Interviewer: The target is a plasmid stabilization protein from Verrucomicrobiaceae: MTVHVLRSAHEDILKAARFYEKQEKGLGERVIAFLETEVMKLGETAGIHPVHRGFYRAVVQGAFPYYLIYYTVDSKGVHVRAILDHRRNPSKIRRRLRDV

The starting minibinder is: MSKKELAELGEELLEEIAAGSKVSEDDDGKAYVITPDGKEQPRADLMEALKNPEDRKILLNYYAKKYVGNPEDRKAFKEILEELLKQ

Structure prediction before any mutation:
Amino acid sequence: MTVHVLRSAHEDILKAARFYEKQEKGLGERVIAFLETEVMKLGETAGIHPVHRGFYRAVVQGAFPYYLIYYTVDSKGVHVRAILDHRRNPSKIRRRLRDV
Amino acid sequence: MSKKELAELGEELLEEIAAGSKVSEDDDGKAYVITPDGKEQPRADLMEALKNPEDRKILLNYYAKKYVGNPEDRKAFKEILEELLKQ
């Protein structure tokens, strides 16, 4: 399945990259590569994840296991709408999902 | 890779990023597309991210690792990309 990363989700990846780069030089590109790989996997696994607040929600495992990927599926493929750190305030997650 | 070859690769990458969003008619708000074979198709909103110095630095490191296999060439590749983006 083709995977589309919406601008909102791309900004989430860049936000993660800035956060980790401030903690250690080089972590920014590593988290980008990691999240890109997890997003690419959705082309094979789309639709198997539980639905939360109207979106499929994948819980990420591995080197940066703190992210939830919210996505939808239609005739054009997978649409990744948000990539959010689940340790952050749940009300901020709800707000983001109203706007995507 | 020679310095010339790295410069050609960098120019090609930046041209693809600049042209990416113009090829999708339904693509309001999309940053990039991953095709079924796992290849990324760069998008024009990546050019906006490259205007931010902090994001640019991180993205150029990512692209250097992705497209340049020899670690010794990655530093030169990033320097070439930085110079191309100033123009």

Every structure and every effect on binding here comes from computation, not from experiment.

What is the impact of the binder change p.Lys30Val on binding strength?

Designer: Predicted binding strength increases, and this variant becomes the parent sequence, the baseline for the next step. In a binder loop, Lys30 rests against target His4 and Leu6. Valine keeps only Leu6, and binder Leu46 loses target His10, so the contacts don't explain the gain.

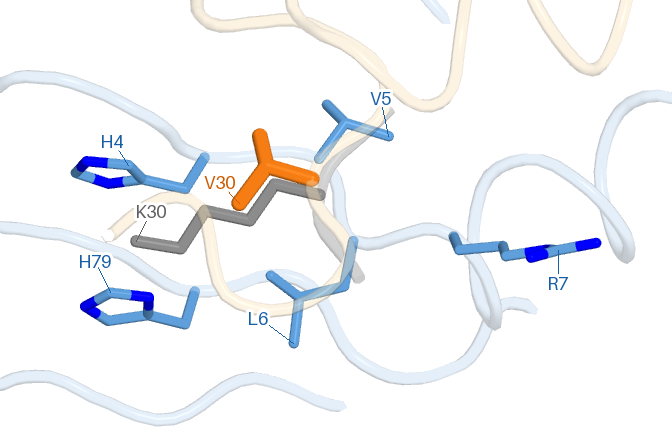
The change p.Lys30Val beside target His4 and Leu6, with the old side chain gray, the new one orange and target residues blue. Here and below, any dashes link polar atoms that lie close in one sampled model; a bond that most other predictions lack is treated as absent in the text.

Interviewer: Is p.Leu59Ile likely to hurt the interaction?

Designer: Yes, it is predicted to, so leucine stays. Either side chain, on the binder's third helix, touches target Leu14. Isoleucine branches closer to the backbone, which may suit the helix less well.

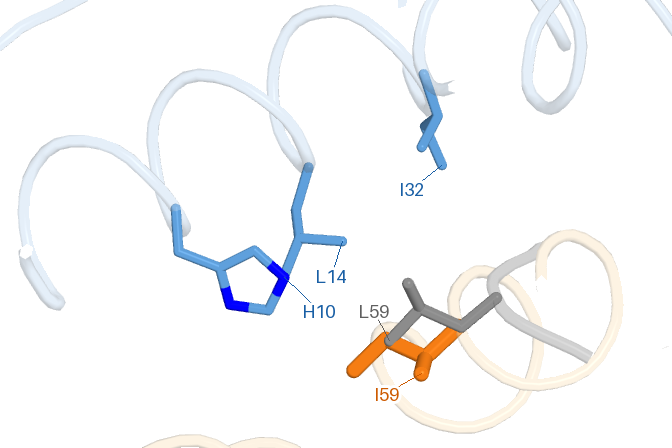
The change p.Leu59Ile with target His10, Leu14 and Ile32.

Interviewer: True or false: p.Asp55Glu strengthens binding.

Designer: False; predicted binding gets much weaker, and the change is dropped. Asp55, in the third helix, touches target Leu14 and forms a salt bridge with target Arg18. Glutamate keeps the charge, yet no reliable complex emerges, suggesting that side-chain length matters here.

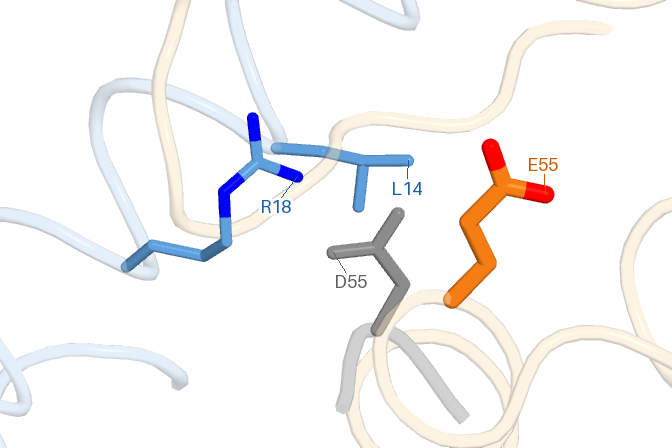
The change p.Asp55Glu, overlaid on the parent's pose, with target Leu14 and Arg18.

Interviewer: How does p.Tyr62Asn affect binding strength?

Designer: Computed strength decreases sharply, so tyrosine remains. Its ring, further along that helix, lies against target Glu29, Ile32 and Ala33. The variant cannot be placed with confidence, perhaps because small, polar asparagine cannot cover that patch.

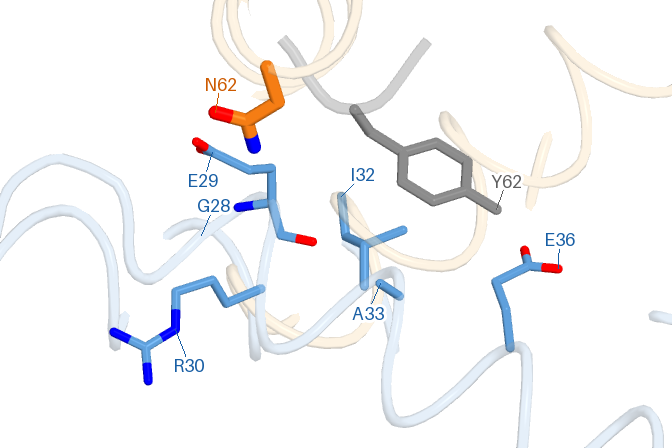
The change p.Tyr62Asn, overlaid on the parent's pose, with target Glu29, Ile32 and Ala33.

Interviewer: Would p.Ile58Val + p.Leu59Ile harm the interaction?

Designer: Yes, severely in the prediction, and neither is kept. Binder Ile58 nestles among target Ala17, Arg18, Glu21, Gly28 and Glu29, while binder Leu59 meets target Leu14. The variant has no convincing bound arrangement. Shortening residue 58 may add to the cost already seen at 59.

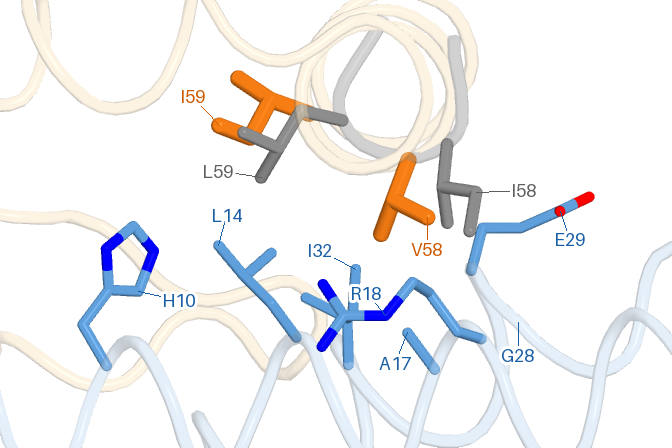
The changes p.Ile58Val + p.Leu59Ile, overlaid on the parent's pose, with target Leu14, Ala17 and Gly28.

Interviewer: True or false: p.Tyr32Phe improves binding.

Designer: False; modelled binding is essentially unchanged, so the parent sequence stands. On the binder's first strand, both residues pair backbones with target Val5 and touch target Val5, His10 and Glu36. Phenylalanine loses the hydrogen bond to Glu36, which binder Tyr62 now touches. The hydroxyl seems dispensable.

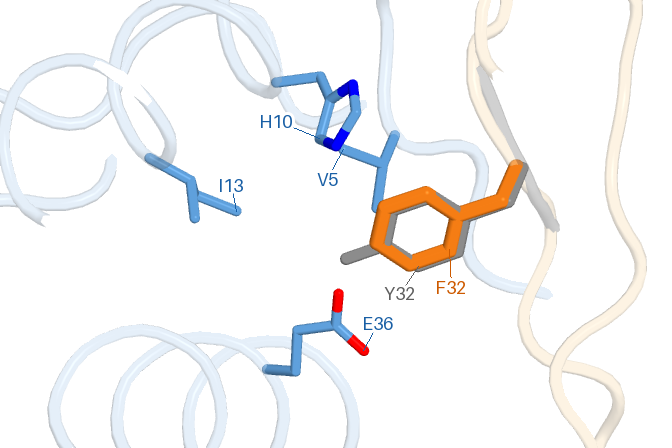
The change p.Tyr32Phe with target Val5, His10 and Glu36.

Interviewer: What does p.Gly29Val + p.Asn61Asp do to binding?

Designer: Predicted strength is about the same, and neither carries forward. Binder loop residue 29 keeps its backbone hydrogen bond to target Arg7, which needs no particular side chain. Binder residue 61 still touches target Glu29, although aspartate puts a like charge near target Glu21.

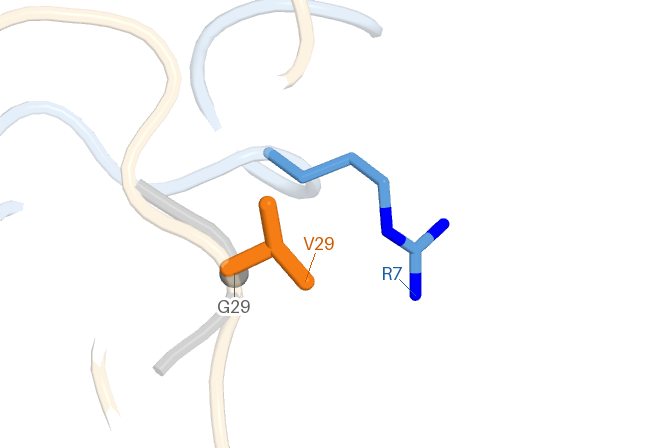
The change p.Gly29Val with target Arg7.

Interviewer: Is p.Asp55Tyr + p.Lys65His likely to hurt?

Designer: Yes, it is expected to hurt badly, so both are discarded. In the parent sequence, Asp55 pairs with target Arg18 and Lys65 leans on target Glu29. No dependable complex is found for the variant. Losing complementary charges is a plausible cause, but this step cannot apportion the blame.

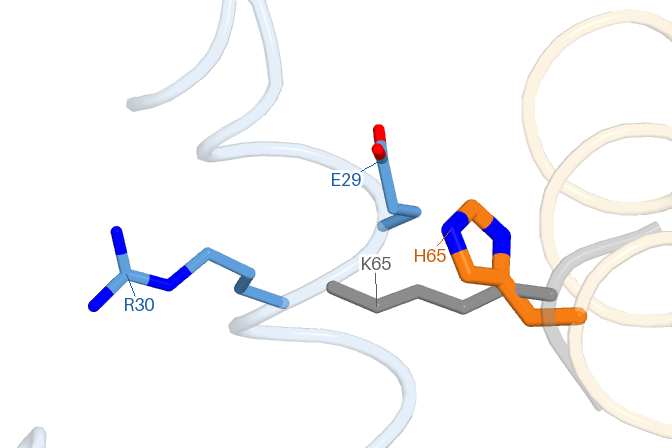
The change p.Lys65His, overlaid on the parent's pose, with target Glu29 and Arg30.

Interviewer: True or false: p.Val33Ile strengthens binding.

Designer: True, predicted binding improves, and Ile33 joins the parent sequence. On the binder's first strand, valine touches target His4, while isoleucine also reaches target Thr2. The extra carbon probably extends the packing while preserving the branched shape that strands favor.

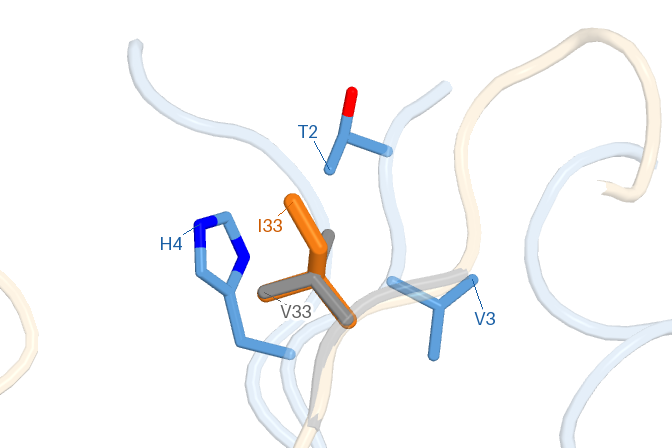
The change p.Val33Ile with target Thr2 and His4.

Interviewer: What is the impact of p.Ala49Glu + p.Tyr62His?

Designer: Computed binding strength increases, and both are kept. Ala49, on the binder's second helix, only grazes target His10 and Leu14; glutamate lies against both and hydrogen-bonds to His10. Binder His62 retains tyrosine's packing and adds a hydrogen bond to target Glu36, which also gains a salt bridge from binder Lys66. Target Arg7 trades binder Asp45, salt bridge included, for contact with binder Ala31, and binder Asp55 leaves target Leu14. The new polar bonds may outweigh the losses, but neither change can be credited alone.

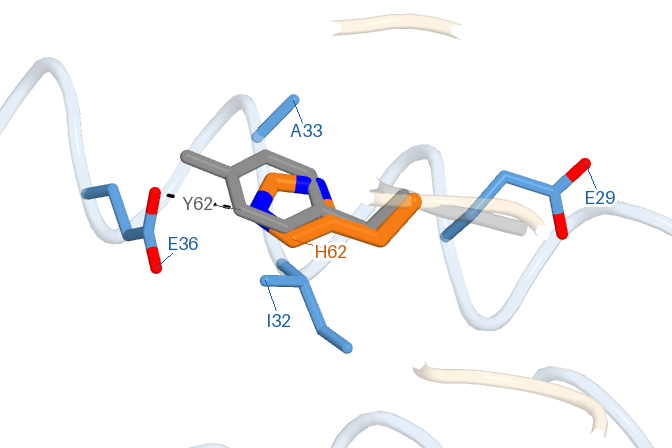
The change p.Tyr62His with target Glu29, Ile32, Ala33 and Glu36.

Interviewer: Would p.Ala31Leu + p.Tyr32Met hurt the interaction?

Designer: Yes, it is predicted to, and the parent sequence stays. Both strand positions keep their backbone bonds to target Val5, and leucine preserves alanine's contacts. However, methionine loses target His10, and binder Ile33 loses target Thr2. The missing ring may matter, though leucine's bulk could too.

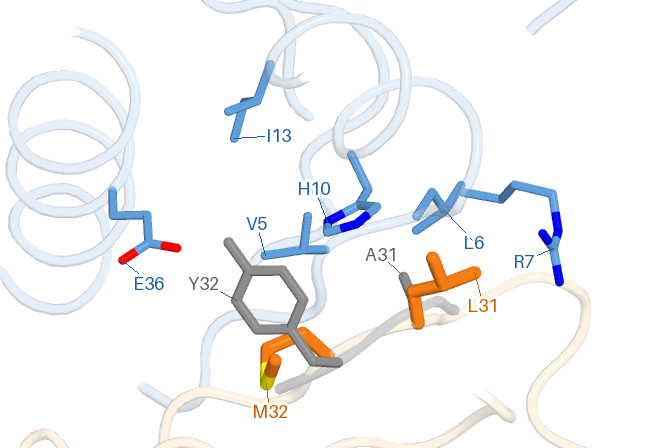
The changes p.Ala31Leu + p.Tyr32Met with target Val5, Arg7 and His10.

Interviewer: True or false: p.Asp26Ser + p.Ala31Ser tightens binding.

Designer: True, modelled binding improves, giving a new parent sequence. Binder loop residue 26 has no consistent target contact before or after. Ser31 keeps the backbone bond to target Val5 and contact with target His10 but loses target Arg7, while binder His62 loses target Ala33. These contacts leave the improvement unexplained.

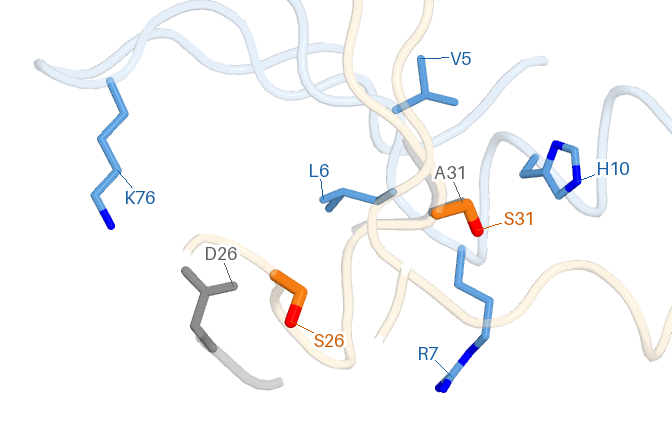
The changes p.Asp26Ser + p.Ala31Ser with target Val5, Arg7, His10 and Lys76.

Interviewer: How does p.Ile58Ala affect binding?

Designer: Predicted strength falls steeply, so isoleucine stays. It spans target Ala17, Glu21 and Gly28, whereas alanine reaches only Gly28. Binder Lys65 also loses target Glu29. Despite some new contacts elsewhere, this site appears to need a larger hydrophobic side chain.

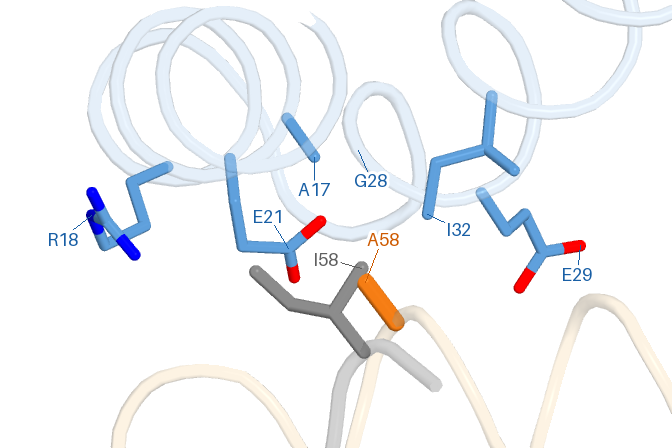
The change p.Ile58Ala with target Ala17, Glu21 and Gly28.

Interviewer: Is p.Tyr32Lys + p.Ile34Val likely to harm binding?

Designer: Yes, the predicted harm is large, and both are dropped. Binder Tyr32 covers target Val5 and His10, while binder Ile34 pairs backbones with target Val3 and touches target Met40. The variant finds no trustworthy placement, possibly because both changes thin the strand's packing.

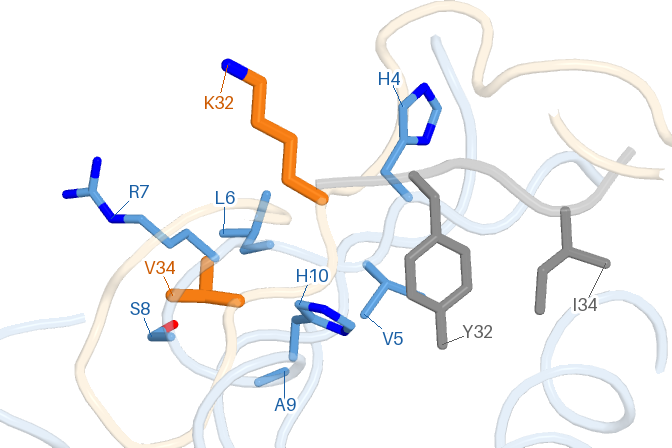
The changes p.Tyr32Lys + p.Ile34Val, overlaid on the parent's pose, with target His4, Val5 and His10.

Interviewer: True or false: p.Tyr32Val strengthens binding.

Designer: False; computed binding gets far weaker, so tyrosine remains. Valine keeps the backbone bond and packing with target Val5 but misses target His10, and binder Ile33 loses target Thr2. Binder Leu46 picks up His10, apparently without compensating. Since phenylalanine is tolerated, the aromatic ring looks important.

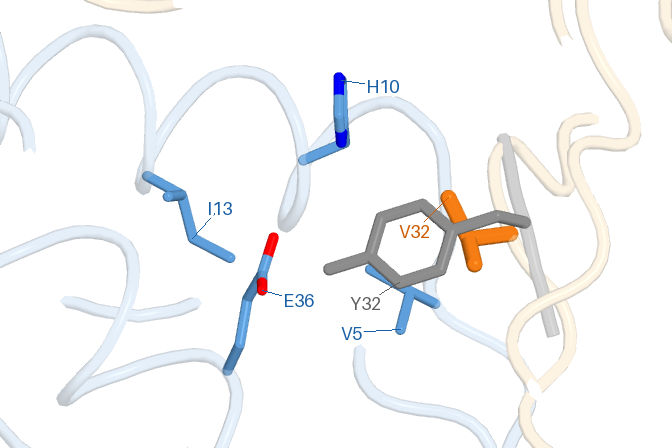
The change p.Tyr32Val with target Val5, His10 and Ile13.

Interviewer: What is the effect of p.Ile33Val + p.Asn61Phe?

Designer: Expected binding strength decreases greatly, and neither is retained. Binder Val33 keeps target His4 but gives up target Thr2, undoing the earlier gain in contact. Binder Phe61 touches target Glu29 as asparagine does, so its share of the loss is unclear.

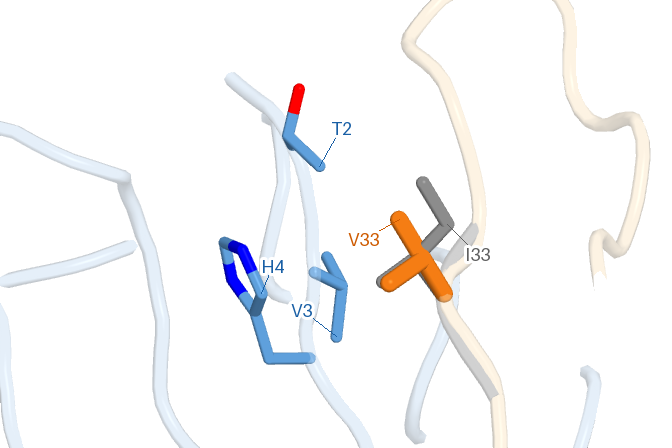
The change p.Ile33Val with target Thr2 and His4.

Interviewer: Would p.His62Asn hurt the interaction?

Designer: Yes, heavily by prediction, so histidine stays. Asparagine still touches target Ile32 but loses target Glu29 and the hydrogen bond to target Glu36, which bonds to binder Tyr32 instead. Asparagine fares poorly against both tyrosine and histidine, suggesting that this position needs a ring.

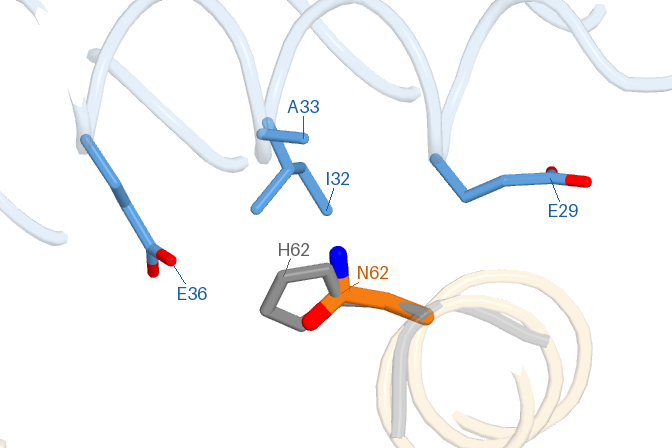
The change p.His62Asn with target Glu29, Ile32 and Glu36.

Interviewer: True or false: p.Glu54Ile + p.Lys65Thr improves binding.

Designer: False; predicted binding is much weaker, and the pair is rejected. Binder Glu54 only brushes target Lys22, while binder Lys65 rests on target Glu29. The variant yields no credible complex. Both replacements remove a charge and branch near the backbone, which might unsettle the third helix.

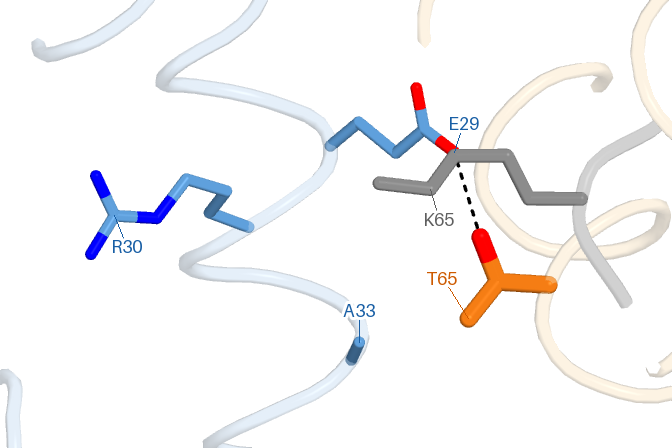
The change p.Lys65Thr, overlaid on the parent's pose, with target Glu29, Arg30 and Ala33.

Interviewer: Which design comes out best overall?

Designer: The one carrying p.Asp26Ser + p.Lys30Val + p.Ala31Ser + p.Val33Ile + p.Ala49Glu + p.Tyr62His. It is predicted to bind far better than the start, with a confidently modelled interface.

Its sequence is: MSKKELAELGEELLEEIAAGSKVSESDDGVSYIITPDGKEQPRADLMEELKNPEDRKILLNHYAKKYVGNPEDRKAFKEILEELLKQ

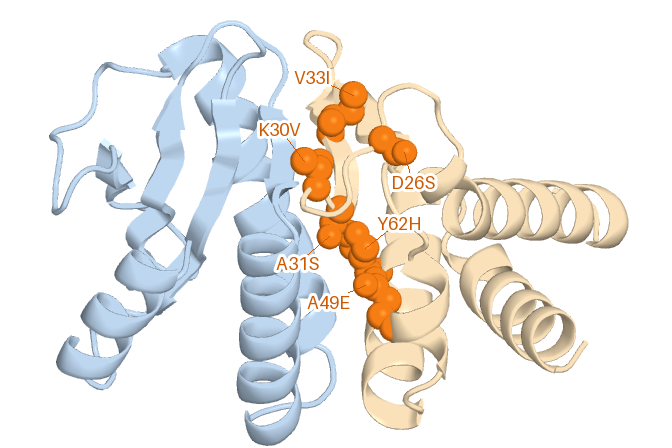
The final complex, with the target pale blue, the binder pale orange and side chains that differ from the start as orange spheres.

Interviewer: What does this target want from a binder?

Designer: The predictions favor a binder strand and adjoining loop that pair backbones with target Val3, Val5 and Arg7. Along that stretch they prefer valine over lysine at 30, an aromatic ring at 32 against target His10, and isoleucine at 33 reaching target Thr2 and His4. Binder Ile34 covers target Met40.

On the binder's helices, they favor a short acid at 55 for target Arg18, isoleucine at 58 against target Ala17 and Gly28, leucine at 59 on target Leu14, and a ring at 62 over target Ile32. Binder Glu49 and His62 are favored as a pair, hydrogen-bonding to target His10 and Glu36 respectively.

The predictions argue against removing the rings at binder positions 32 and 62 or shrinking residue 58. Even close substitutes, glutamate at 55 and isoleucine at 59, weaken computed binding, so shape appears to matter alongside charge and hydrophobicity.